# A nanobody against a cutinase family protein from Mycobacterium avium

A tyrosine, set in a helix just after two consecutive prolines, is the most distinctive residue of this site on a cutinase family protein from Mycobacterium avium. The rest of the patch is rich in aspartate. The binder was a 114-residue nanobody. Computation, not measurement, supplied every structure and every verdict on whether a mutation strengthened, weakened or maintained binding.

Target sequence: SPPPADGANDARDHIAEMVDRCPSTRLVLGGFSQGAAAVSMLAGVPPVGQRIGNFGSAPPLDPGLASKIAAVAVFGNPGNRFNTPLSTTGAFAGRAIDLCSDGDPVCVVGGRDRDAHHVYEDPPYPAQAAGFIAGRV

Starting nanobody: QVQLVESGGGLVQAEGSLRLSCLVSGDTSLNGILGWYRQAPGKQREFVARISGQGSTFYADSVRGRFTISKDNSKKTLYLQMGSLQPEDTAVYYCRLPSEDGYWGQGTQVTVSS

Residues are numbered sequentially along each chain, not by an antibody scheme. On the target, Asp115, Ala116, His118, Pro124 and Tyr125 lie in helices, while Ser101, Asp102, Asp113, Val119, Asp122 and Pro123 lie in loops. Each variant was built on the current lead and compared with it. The first lead was the starting nanobody, which could not be placed on the target with confidence.

## 1. E100N

E100N, in the binder's CDR3, was predicted to leave binding about the same. Removing a negative charge might be expected to help against an acidic surface, but neither version docked convincingly, and the mutation was not kept.

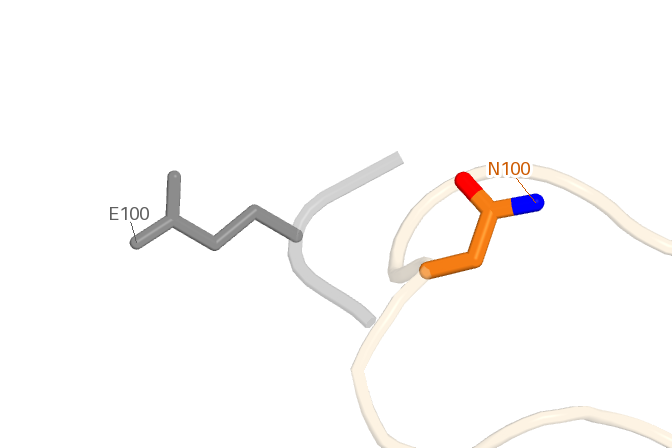
E100N, with the old binder laid onto the new pose, the old side chain gray and the new one orange; target residues are blue in these close-ups, though none is near enough to appear here. Here and below, any dashes link polar atoms that lie close in one sampled model; the text goes by what most predictions agree on, which may be fewer bonds.

## 2. F58L

With F58L in CDR2, the nanobody was predicted to bind more weakly. Leucine kept the hydrophobic character but gave up the flat aromatic ring. The pose remained uncertain, so the loss could not be traced to a contact.

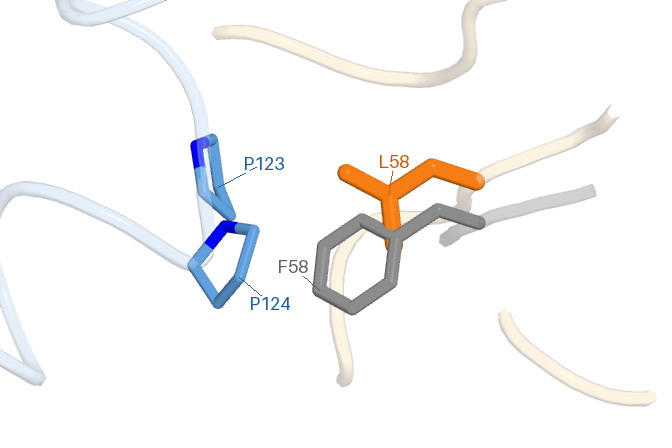
F58L, with the target's Pro123 and Pro124.

## 3. F58D

Weaker binding was predicted for F58D. A short, charged side chain replaced the ring, and again no dependable interface emerged to interpret.

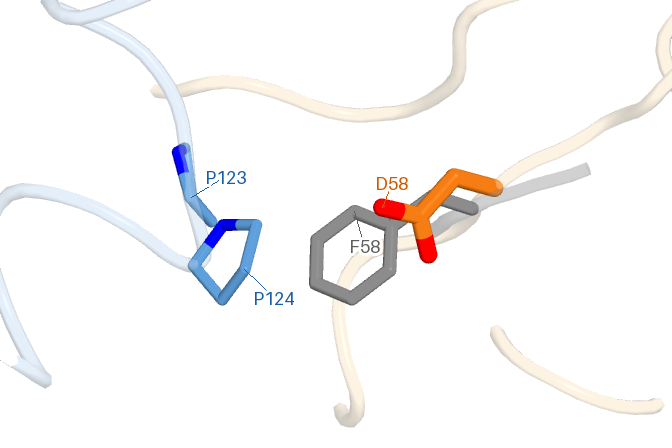
F58D, shown with Pro123 and Pro124 of the target.

## 4. F58E

F58E lowered predicted binding too. Glutamate reaches farther than aspartate, but the binder still lacked a reliable placement. Since neutral leucine had also lost ground, the missing ring was a likelier common cause than charge alone.

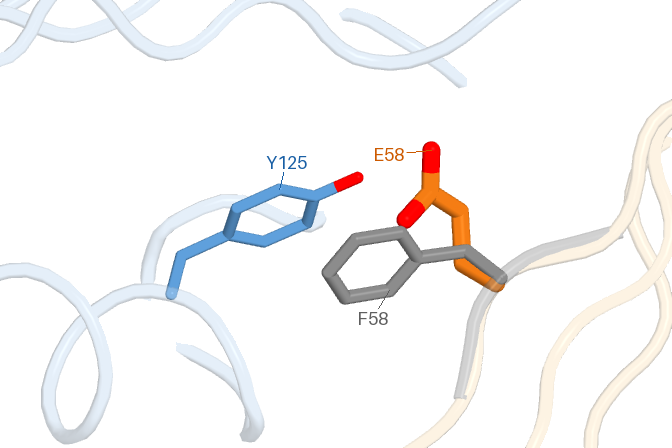
F58E, with the old binder laid onto the new pose and the target's Tyr125 drawn.

## 5. G32E

The CDR1 mutation G32E was predicted to bind more weakly. It added a carboxylate and restricted a flexible backbone position, though with no trustworthy pose neither effect could be blamed.

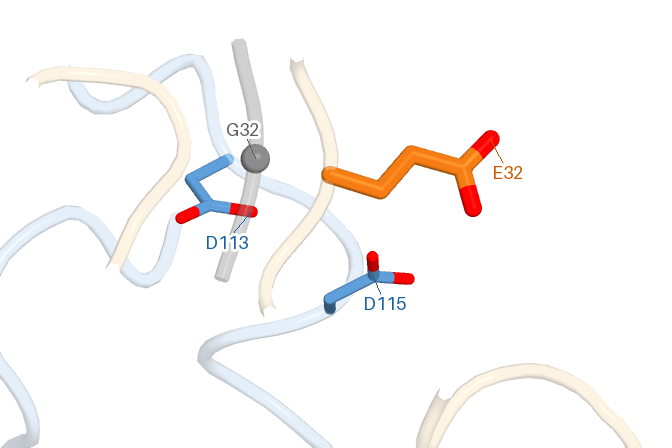
G32E, with the target's Asp113 and Asp115.

## 6. L97Y

For L97Y, in CDR3, the prediction was weaker binding. Tyrosine brought a larger ring and a hydroxyl in place of an aliphatic side chain, but the docking stayed too uncertain to show why that hurt.

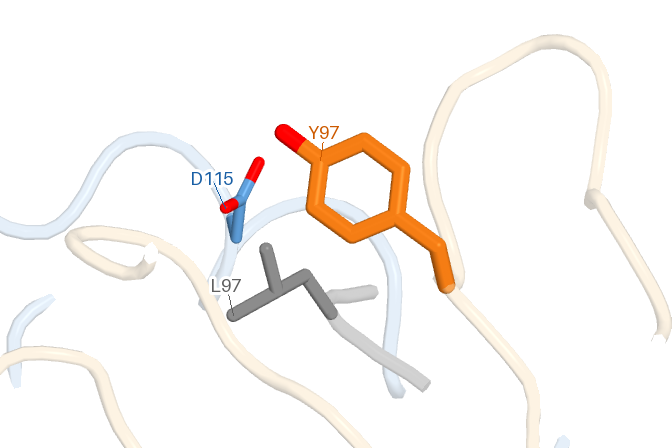
L97Y, with the target's Asp115.

## 7. S99N

S99N made no appreciable difference to predicted binding. One small, neutral polar residue replaced another in CDR3, the pose stayed unresolved, and serine was retained.

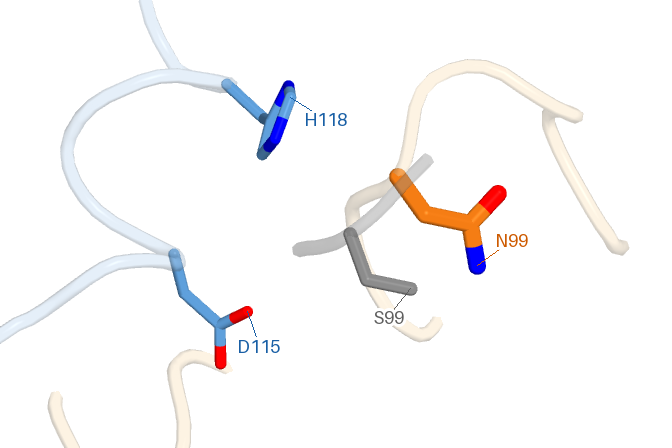
S99N, with the target's Asp115 and His118.

## 8. S99D

At the same position, S99D was predicted to bind more weakly. Aspartate is close in shape to the tolerated asparagine, which suggested that negative charge was the liability. No credible pose was available to support that reading.

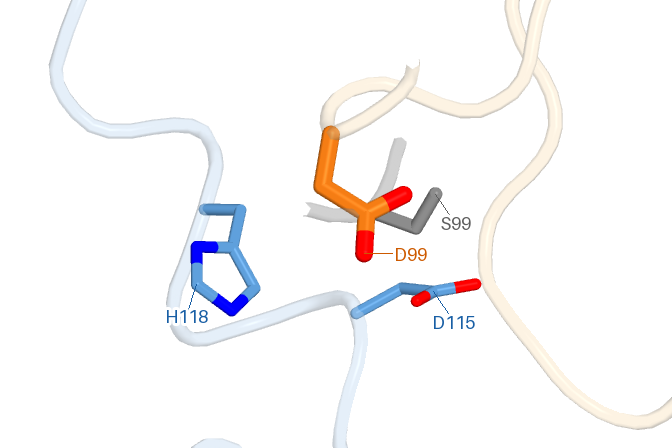
S99D, shown with Asp115 and His118 of the target.

## 9. R50W

Predicted binding fell with R50W in CDR2. A bulky indole replaced a flexible, positively charged side chain, perhaps a poor trade against an acidic target, but there were no reliable contacts to check. The starting nanobody remained the current lead.

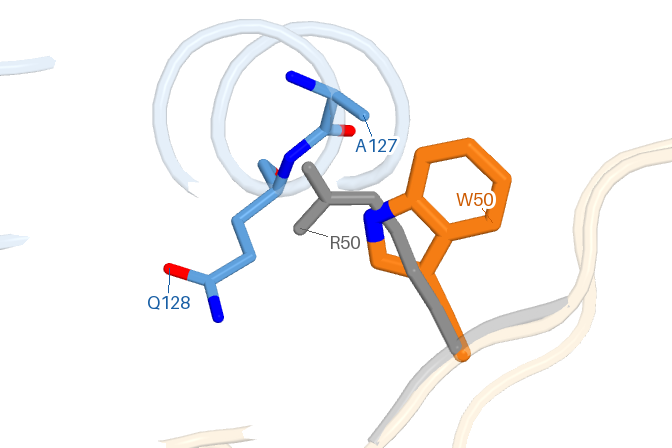
R50W, with the old binder laid onto the new pose and the target's Ala127 and Gln128 drawn.

## 10. I33T

I33T, in CDR1, was predicted to bind far more tightly and became the current lead. Where the isoleucine version had no settled pose, Thr33 made defined contacts. It hydrogen-bonded to the target's Asp113 through both backbone and side chain, and it packed against Asp115.

Both residues branch at the beta carbon, but threonine is smaller and carries a hydroxyl that can donate to a carboxylate. That compact shape with a well-placed donor probably anchored the loop among the target's aspartates.

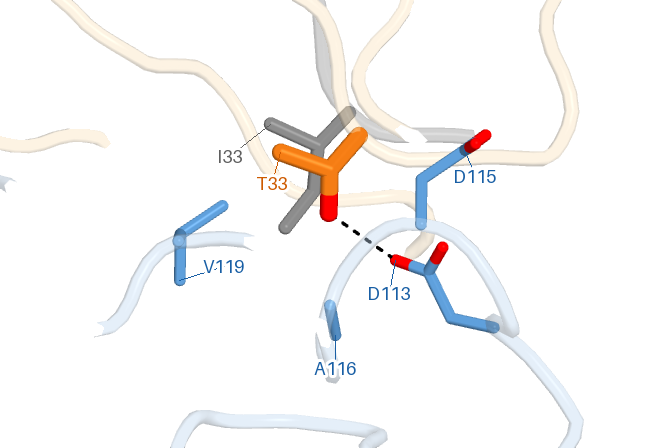
I33T, with the target's Asp113, Asp115, Ala116 and Val119.

## 11. R96Y

Adding R96Y in CDR3 gave a variant predicted to bind more weakly, so arginine stayed. Arg96 had only grazed the target's Asp122, and Tyr96 found no stable partner. Nearby, the binder's Pro98 lost its packing against Asp115, and its Glu100 came away from His118. The arginine may have supported the shape of CDR3 or offered a useful positive charge, despite making so little direct contact.

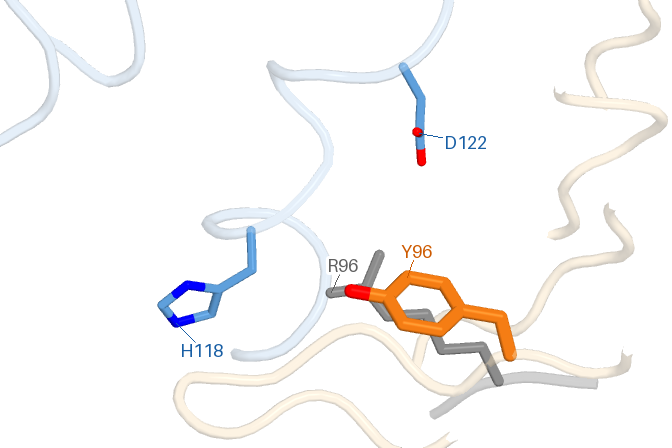
R96Y, with the target's His118 and Asp122.

## 12. T33Y

T33Y was predicted to bind far more weakly and was discarded. Tyr33 packed against the target's Asp113, Asp115, Ala116 and Val119, with a side-chain hydrogen bond to the backbone of Asp102 and a backbone hydrogen bond to Asp115. However, threonine's hydrogen bonds to Asp113 were gone, and the binder's Ser52 and Ser56 both lost theirs to Asp102.

The ring seemed to carry its hydroxyl too far to serve Asp113, while disturbing CDR2. Touching more of the target did not compensate.

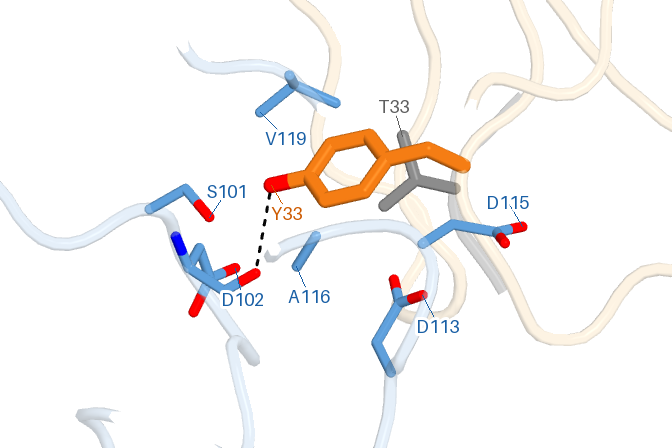
T33Y, with the target's Ser101, Asp102, Asp113, Asp115, Ala116 and Val119.

## 13. S52Y

With S52Y in CDR2, the nanobody was predicted to bind far more tightly, and this variant took over as the current lead. Ser52 had hydrogen-bonded to the target's Asp102. Tyr52 instead packed against Asp102 and Ala116 and reached Tyr125 with a hydrogen bond.

The ring apparently filled space that serine had left empty while still finding a partner for its hydroxyl. That seemed to outweigh losing both the serine's hydrogen bond and the packing of the binder's Pro98 against Asp115.

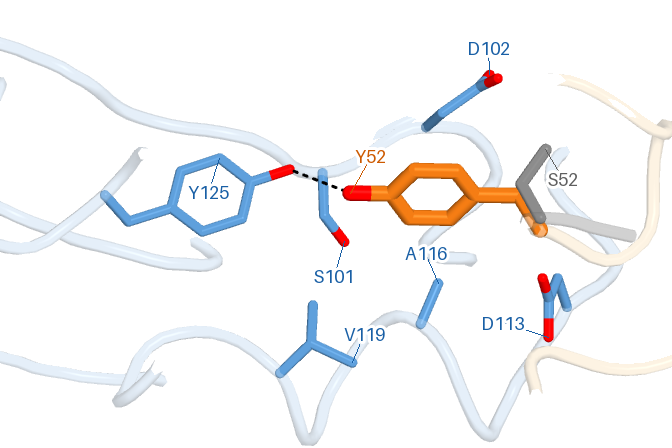
S52Y, with the target's Ser101, Asp102, Asp113, Ala116, Val119 and Tyr125.

## 14. G32F

G32F left predicted binding essentially unchanged and was not carried forward. Gly32 had only brushed the target's Asp113 and Asp115, whereas Phe32 packed against both and against Arg114. In CDR3, Pro98 regained its contact with Asp115, and Ser99 hydrogen-bonded to that aspartate through backbone and side chain.

The contacts did not explain the lack of gain. Covering charged groups with a nonpolar ring may have cost as much as the added packing returned.

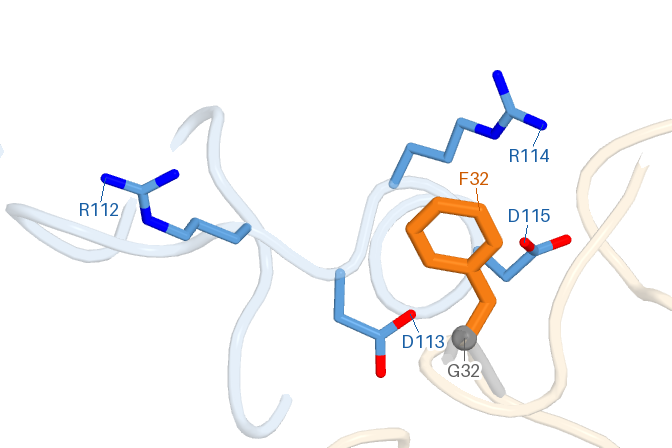
G32F, with the target's Arg112, Asp113, Arg114 and Asp115.

## 15. T33N

Far weaker binding was predicted for T33N, so threonine stayed. Asn33 kept the backbone hydrogen bond to the target's Asp113 and the packing against Asp115. It lost the side-chain hydrogen bond to Asp113 and the backbone one that Thr33 made to Asp115 in the current lead. The binder's Tyr52 also slipped off Ala116.

A new salt bridge from the binder's Arg50 to Asp122, and restored Pro98 packing against Asp115, did not make up the difference. Polarity alone was apparently insufficient at position 33, where the donor also needed threonine's geometry.

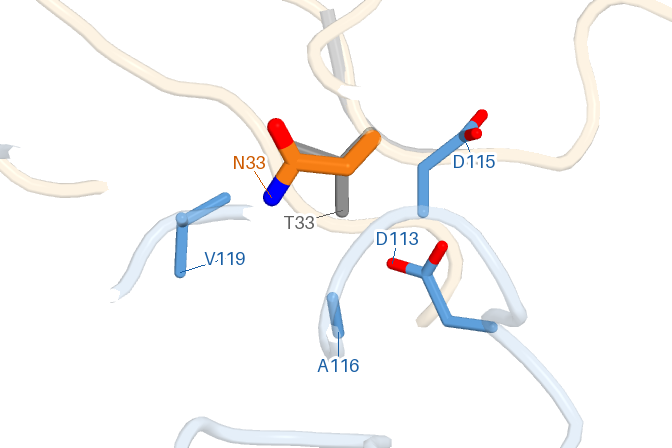
T33N, with the target's Asp113, Asp115, Ala116 and Val119.

## The final design

The best design carried I33T and S52Y. It was predicted to bind far more tightly than the starting nanobody, and its modelled interface was confidently defined.

Final nanobody: QVQLVESGGGLVQAEGSLRLSCLVSGDTSLNGTLGWYRQAPGKQREFVARIYGQGSTFYADSVRGRFTISKDNSKKTLYLQMGSLQPEDTAVYYCRLPSEDGYWGQGTQVTVSS

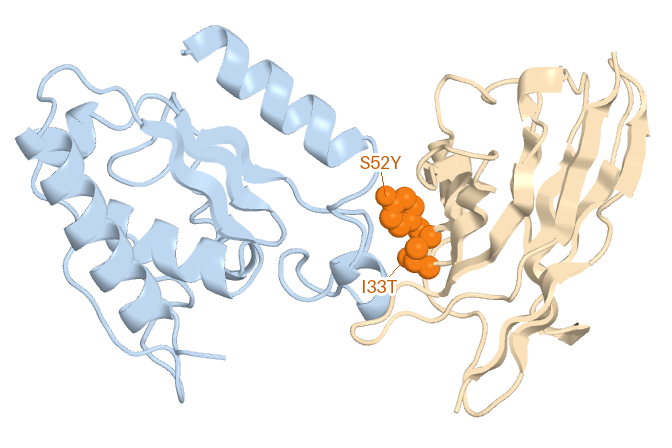
The whole final complex, with the target pale blue, the binder pale orange and the side chains that differ from the start as orange spheres.

## What this target wants

The predictions favor a compact hydroxyl donor at binder position 33, facing the target's Asp113 and Asp115. Threonine fared far better there than isoleucine, tyrosine or asparagine. At position 52 they favor tyrosine, long enough to lie against the target's Asp102 and Ala116 and hydrogen-bond to Tyr125.

The rest of CDR2 supported these anchors in the model. Gly53 hydrogen-bonded through its backbone to the target's Asp113, and Ser56 through its side chain to Asp102. Arg50 lay against Val119 and hydrogen-bonded to the backbone of Pro123, while Phe58 covered Pro123 and Pro124, a natural pairing of aromatic and proline rings. Replacing Arg50 or Phe58 weakened predicted binding, although both were tested before any pose was reliable.

Framework aromatics, which were never varied, also took part: Tyr37 hydrogen-bonded to the target's Asp122, and Phe47 packed against Asp122 and Pro123. From CDR3, Pro98 rested on Val119 and Glu100 on His118.

The predictions argue against new acidic side chains at binder positions 32, 58 and 99, and against tyrosine at 33, 96 or 97. Extra contact alone was not rewarded. Bulk helped where it added packing and a hydrogen bond while leaving Thr33 paired with the target's Asp113.